# Interface mutations in a minibinder against an iron complex transport protein

Target, an iron complex transport system substrate-binding protein: MSFLNAVINKLEDEVLSEELQERVDLIQHKIKFMEQVTVACLDTENHLNFDLEGIINDAGGVLQADISQARVLIYLEKGAGMLEMMGIVPSLLNKDWPAVEYNRVYLLDDQAAEASDASAMVALLEDIAEMLYPGYFIFGNEGKNWSSFGV

Starting minibinder, 92 residues: SKRLEELLALMEAIEELVKDNEIFRKAFKKLKEKIVELIEEAEENGSDLDDVLEKARKVLQTFFESFEKAREEWRRRRRRRRRRRRRRRRRR

Predicted starting complex, target first:
Amino acid sequence: MSFLNAVINKLEDEVLSEELQERVDLIQHKIKFMEQVTVACLDTENHLNFDLEGIINDAGGVLQADISQARVLIYLEKGAGMLEMMGIVPSLLNKDWPAVEYNRVYLLDDQAAEASDASAMVALLEDIAEMLYPGYFIFGNEGKNWSSFGV
Amino acid sequence: SKRLEELLALMEAIEELVKDNEIFRKAFKKLKEKIVELIEEAEENGSDLDDVLEKARKVLQTFFESFEKAREEWRRRRRRRRRRRRRRRRRR
Repeated sequence: MSFLNAVINKLEDEVLSEELQERVDLIQHKIKFMEQVTVACLDTENHLNFDLEGIINDAGGVLQADISQARVLIYLEKGAGMLEMMGIVPSLLNKDWPAVEYNRVYLLDDQAAEASDASAMVALLEDIAEMLYPGYFIFGNEGKNWSSFGV
Repeated sequence: SKRLEELLALMEAIEELVKDNEIFRKAFKKLKEKIVELIEEAEENGSDLDDVLEKARKVLQTFFESFEKAREEWRRRRRRRRRRRRRRRRRR
């Protein structure tokens, strides 16, 4: 059904599979009746990135190919941590973009975004859900895995 | 201590430089908070403060250069608009 459900169903470790499924289900249940959030994922050259589409969809987001249609921007650059992106990203922003106008710009740490196994993918789902629905989720990784940048 | 004082002075100078640009002013507030946090963690943990200060200085240099590039692009656009307005007035 969802991207992460398919990933989790392939796990042989039943205890881990149950834990991860419960975490995904919690998020899916809470966002079920919420409006979807338009998102653009960008690197530090403002090139669009679609690699996270499955996880973003599971978190209630809809990836956009047009930055001006996105209510949320998530910046991610391989090889760059949040501090390095804080030096680069301000020059990439356009004040006329909705996400900039409403302070919905986020930086995602490159190691957190690697999401190389099911556990890391679910942790990333949790972080993205918190970015997309501020105030509805608190997973404790703001400042560590990601940061709000506009405010 | 001397390197820390120089870093703090650099941050004050950049903060003043960007104060009238809303995007860069807000972004610098976040960058400053993160740098202060890293310095405080290094002092508490007995970590190598010099590594944190050098990394912070490099990021501040990148931030400054990014701001200067944005200012130069804005100045080029204003010069083009003024030249277009002068040409239209002479034809009319």

The site centres on a helical stretch of the target from L83 to S91, together with L93, K95, V100 and the loop residues G143, F149 and V151. The binder meets it with I23, F24, A27, K30, L31 and K34 from helix 2, and K55, V59, T62, F63 and S66 from helix 3.

Each candidate is made from the best design so far, the parent, and compared with it. All structures and binding outcomes come from computation rather than experiment.

## 1. I23K/K34S

I23K/K34S, on helix 2, is predicted to bind much more weakly than the parent. I23 lies against target L93, K95 and V100, whereas lysine makes only a hydrogen bond to the L93 backbone. Serine at 34 still meets target M86 but loses L83 and the hydrogen bond to the G143 backbone. Either mutation could account for the decline.

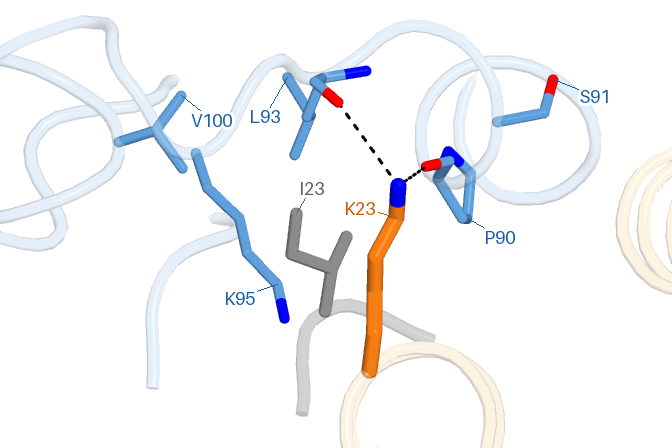
I23K near target L93, K95 and V100, with the old side chain gray, the new one orange and target residues blue. These views use one predicted model apiece and draw its polar contacts as dashes; the text counts only contacts that most of the models share.

## 2. L38F

L38F, further along helix 2, scores far below the parent. Leucine only grazes target L83, while phenylalanine rests against it. Binder L31 also reaches L83, but binder T62 loses target G87. The contacts do not explain so large a drop, although the ring may be too bulky here.

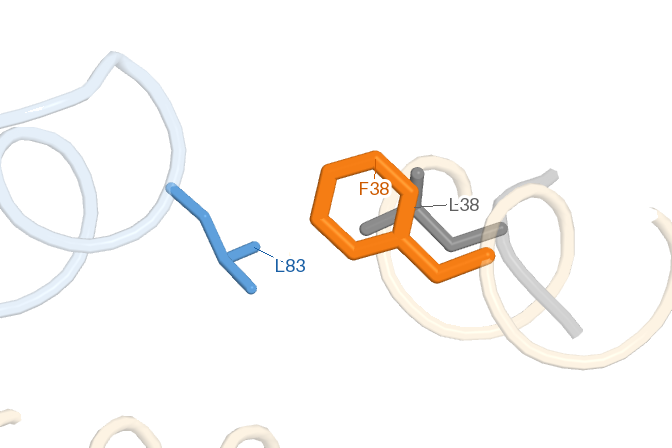
L38F beside target L83.

## 3. K34R/V59S

K34R/V59S is expected to reduce affinity. Arginine preserves the contact with target M86 and the hydrogen bond to G143, but leaves L83. On helix 3, S59 stays against target L83 and hydrogen-bonds to its backbone. Binder L31 gains target L83, and binder K30 loses F149. A less hydrophobic setting for L83 may be responsible, but the two mutations cannot be separated.

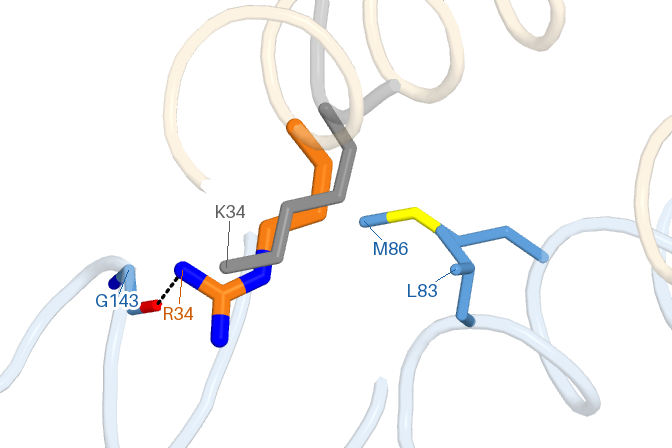
K34R with target L83, M86 and G143.

## 4. F24Y

With F24Y, predicted binding is reduced. Phenylalanine on helix 2 covers target P90 and S91; tyrosine keeps P90 and hydrogen-bonds to the S91 backbone. Binder L38 gains target L83, but binder T62 and S66 both lose their contacts with G87. Accommodating the hydroxyl may cost more than the new bond returns.

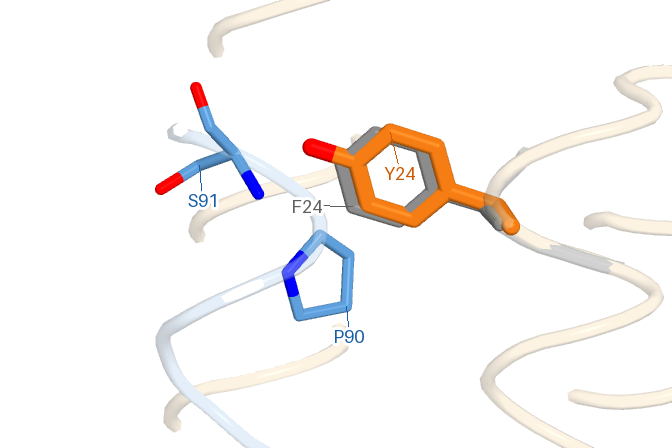
F24Y beside target P90 and S91.

## 5. F24K

F24K makes the modelled interaction much weaker. Lysine retains target P90 but not S91, and binder I23, L31 and T62 lose target L93, M86 and G87, respectively. New contacts from binder K30 to the S148 backbone and from L38 to L83 do not compensate. A flexible, charged chain is probably a poor substitute for an aromatic face against proline.

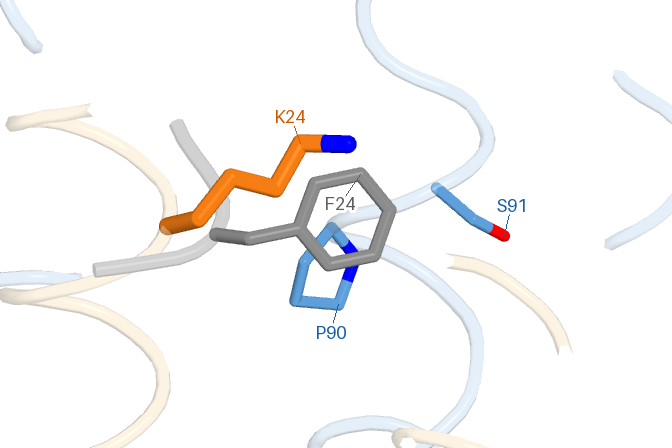
F24K with target P90 and S91.

## 6. K55R

K55R, on helix 3, is predicted to bind more tightly and becomes the parent. Arginine keeps the contact with target L83 and adds a salt bridge to E84. Binder L38 now meets L83, and V59 reaches E84. The longer side chain and its broad guanidinium group plausibly engage a carboxylate that lysine leaves unpaired.

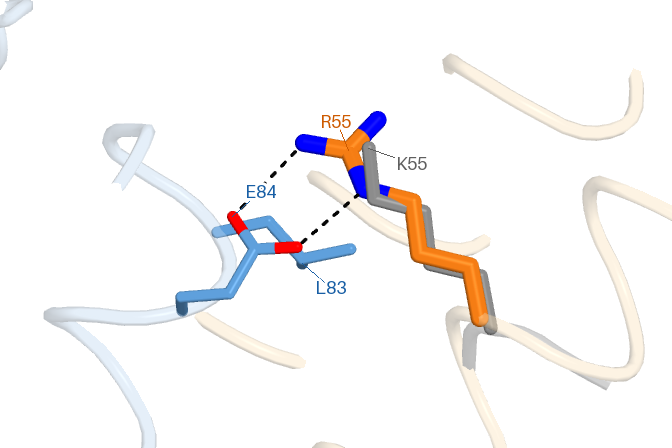
K55R beside target L83 and E84.

## 7. I23F/A70V

I23F/A70V scores below the parent. In this parent, I23 touches target P90, L93 and K95; phenylalanine keeps the first two and loses K95. On helix 3, valine reaches target S91 where alanine has no steady contact, and binder T62 gains target I88. The ring may fit less well than isoleucine, though this candidate isolates neither mutation.

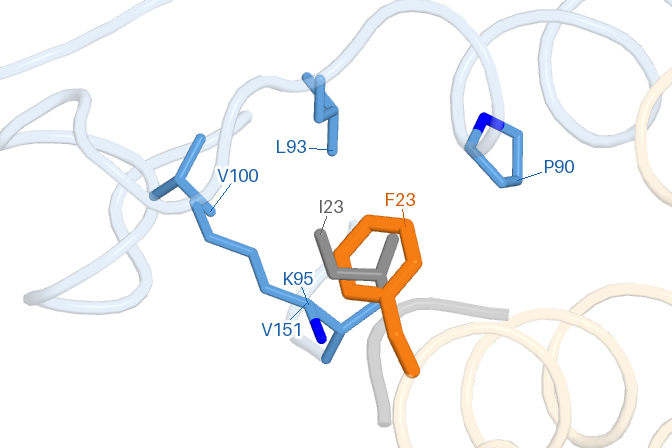
I23F among target P90, L93, K95, V100 and V151.

## 8. K69R/A70V

K69R/A70V is expected to enhance affinity, and both mutations are carried forward. Neither original helix 3 residue contacts the target consistently. V70 now sits against target S91, and R69 brushes it. Extending the interface along the helix probably helps, though the credit cannot be divided. Since A70V also occurs in candidate 7, I23F looks the likelier cause of that decline.

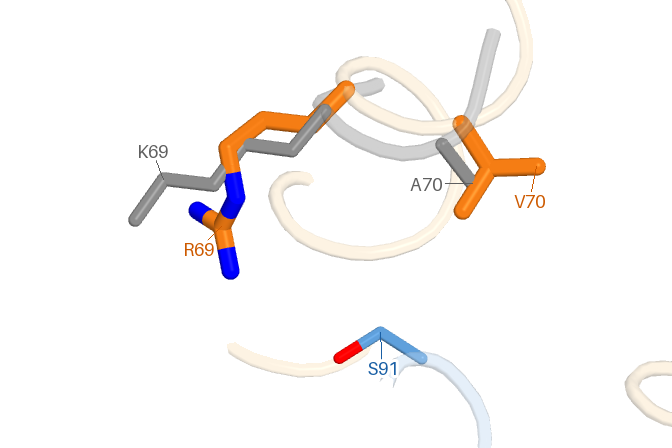
K69R and A70V near target S91.

## 9. F63S

The modelled interaction gets weaker with F63S. Phenylalanine on helix 3 spans target G87 and P90, whereas serine reaches only G87, hydrogen-bonding to its backbone. Among other shifts, binder F67 gains P90, but I23 loses P90 and L93, and K34 loses its bond to target G143. Glycine leaves an open patch on the target helix, which a large ring probably fills better.

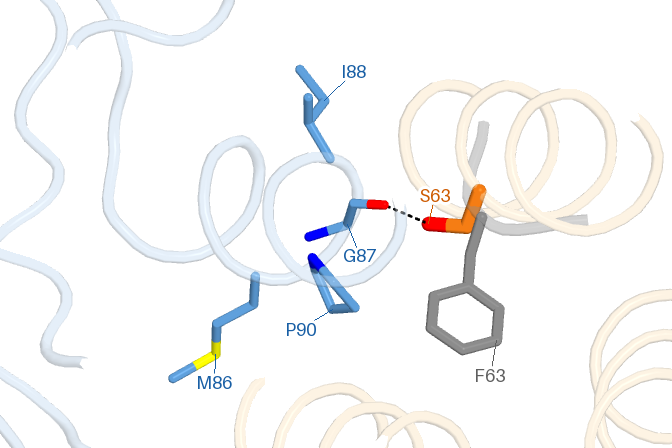
F63S with target M86, G87, I88 and P90.

## 10. I23D

I23D greatly reduces predicted binding. Aspartate forms a salt bridge with target K95 but gives up isoleucine's packing against P90, L93, K95 and V100. This patch appears to reward nonpolar coverage more than charge pairing, especially as a carboxylate is costly to remove from water.

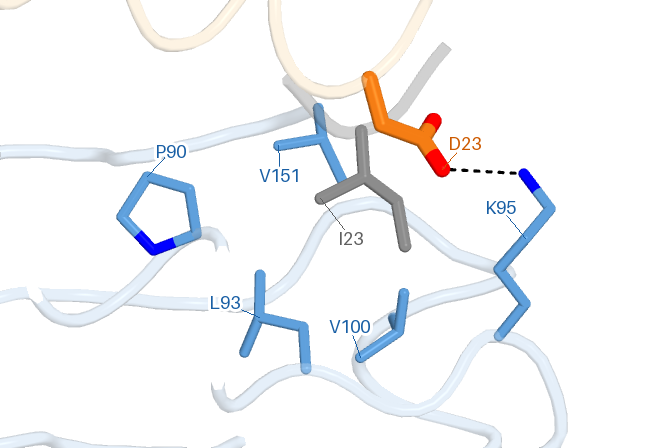
I23D near target P90, L93, K95 and V100.

## 11. F24M

F24M is predicted to bind more weakly. Methionine holds target P90 but releases S91, while binder I23 loses P90 and binder K26 loses target V151. Taken with the tyrosine and lysine candidates, this suggests that position 24 needs both nonpolar character and the flat shape of a ring.

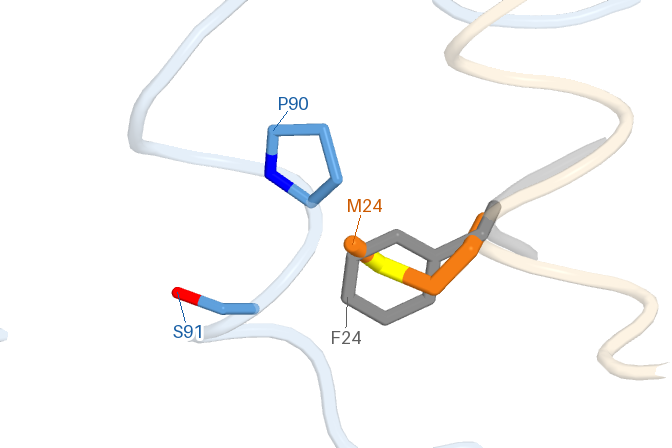
F24M beside target P90 and S91.

## 12. S66G

S66G improves predicted binding and is carried forward. In the parent, this helix 3 serine only skims target G87, I88 and S91. Glycine keeps a faint contact with S91, and binder T62 gains target I88. Glycine usually costs helix stability, but removing the side chain may let the surfaces settle together; the contacts offer only limited support for this.

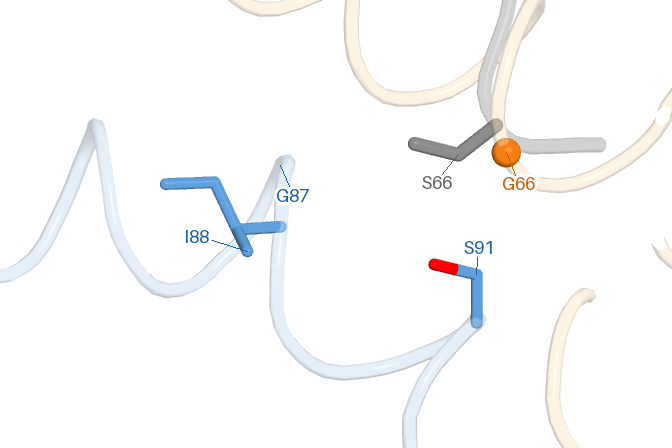
S66G opposite target G87, I88 and S91.

## 13. R87K

R87K leaves predicted binding essentially unchanged, and the parent is retained. Binder position 87 lies near the end of helix 3, where neither side chain makes a lasting target contact. Binder T62 picks up target G87 without evident benefit. A neutral result is reasonable for a charge-preserving mutation away from the site.

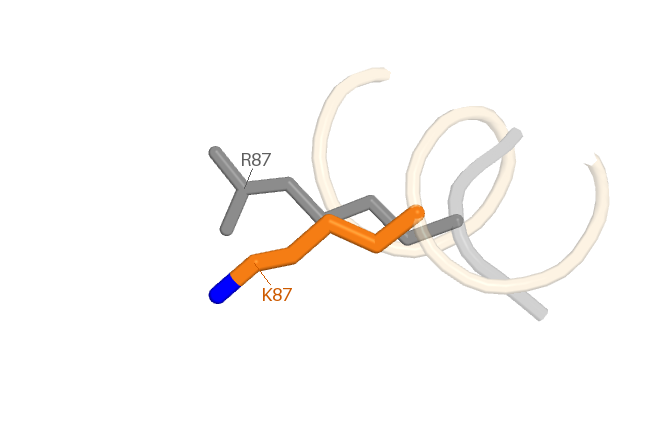
R87K, with the old binder overlaid on the new pose and no target residue near enough to draw.

## 14. A27L/T62S

A27L/T62S scores about level with the parent and is not adopted. On helix 2, leucine keeps alanine's contacts with target P90 and F149 and adds G150 and V151. Position 62 switches from target I88 to G87. Binder K30 gains a hydrogen bond to the G150 backbone, but K26 loses G150, and I23 loses target L93 and V100. The gains and losses may cancel.

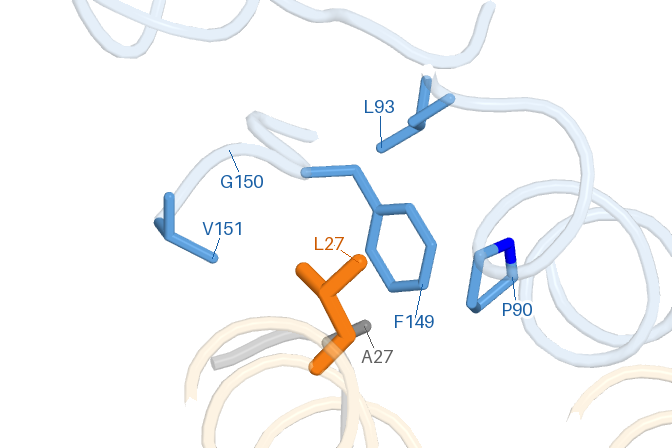
A27L with target P90, L93, F149, G150 and V151.

## 15. I23F/A56V

For I23F/A56V, predicted binding is reduced. Phenylalanine keeps target L93 but exchanges K95 and V100 for P90 and F149. On helix 3, V56 just reaches target L83, where alanine has no steady contact, and binder K34 loses its hydrogen bond to G143. Both candidates containing I23F decline, which implicates the ring, although it is never tested alone.

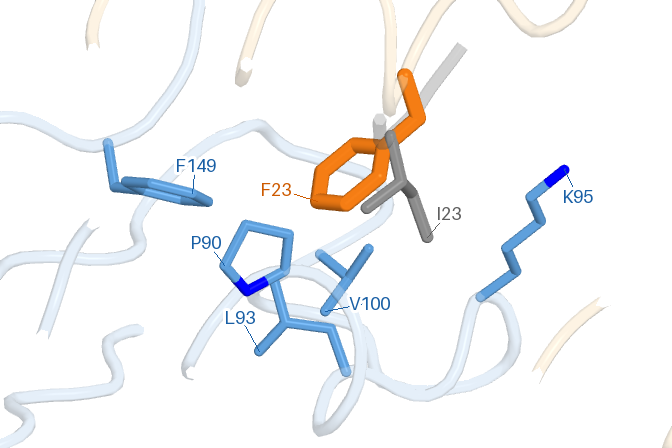
I23F among target P90, L93, K95, V100 and F149.

## 16. F24Y/T62W

F24Y/T62W is expected to reduce affinity. Tyrosine retains target P90 and S91 and adds a hydrogen bond to the S91 backbone. Tryptophan keeps threonine's contact with target I88 and extends to E84, while binder I23 loses L93. F24Y alone is unfavorable in an earlier parent, so it may be responsible here; the effect of T62W remains unresolved.

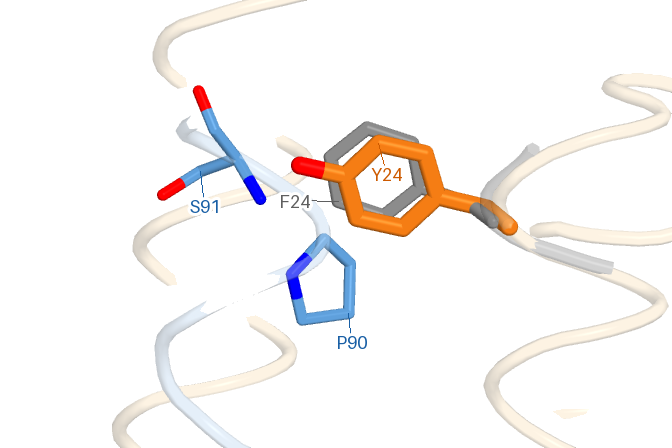
F24Y with target P90 and S91.

## The final design and what the target favors

The best design is candidate 12, which carries K55R/S66G/K69R/A70V. It scores far above the starting design, and its interface is predicted with confidence.

Final sequence: SKRLEELLALMEAIEELVKDNEIFRKAFKKLKEKIVELIEEAEENGSDLDDVLERARKVLQTFFEGFERVREEWRRRRRRRRRRRRRRRRRR

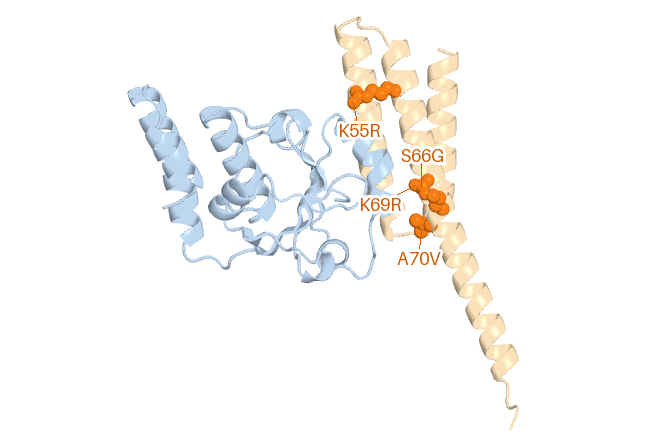
The final complex, with the target pale blue, the binder pale orange and side chains that differ from the start as orange spheres.

The predictions favor a hydrophobic core shared between two binder helices. It calls for a branched aliphatic residue, I23, against target L93, K95 and V100, and for phenyl rings at F24 and F63 around target P90. Binder L31, L38 and V59 surround target L83, while the long side chain of K34 lies against L83 and M86, with a hydrogen bond to the G143 backbone.

The predicted gains all come from helix 3: arginine at 55 to pair with target E84, glycine at 66, and R69 with V70 at target S91. In the final model, R69 hydrogen-bonds to S91, though the benefit is established only for the pair.

The predictions argue against charge at binder positions 23 and 24, tyrosine or methionine at 24, serine at 63, and phenylalanine at 38 and probably 23. Added hydrogen bonds or contacts do not by themselves improve modelled binding, and a salt bridge is favored here when it supplements the nonpolar packing rather than replacing it.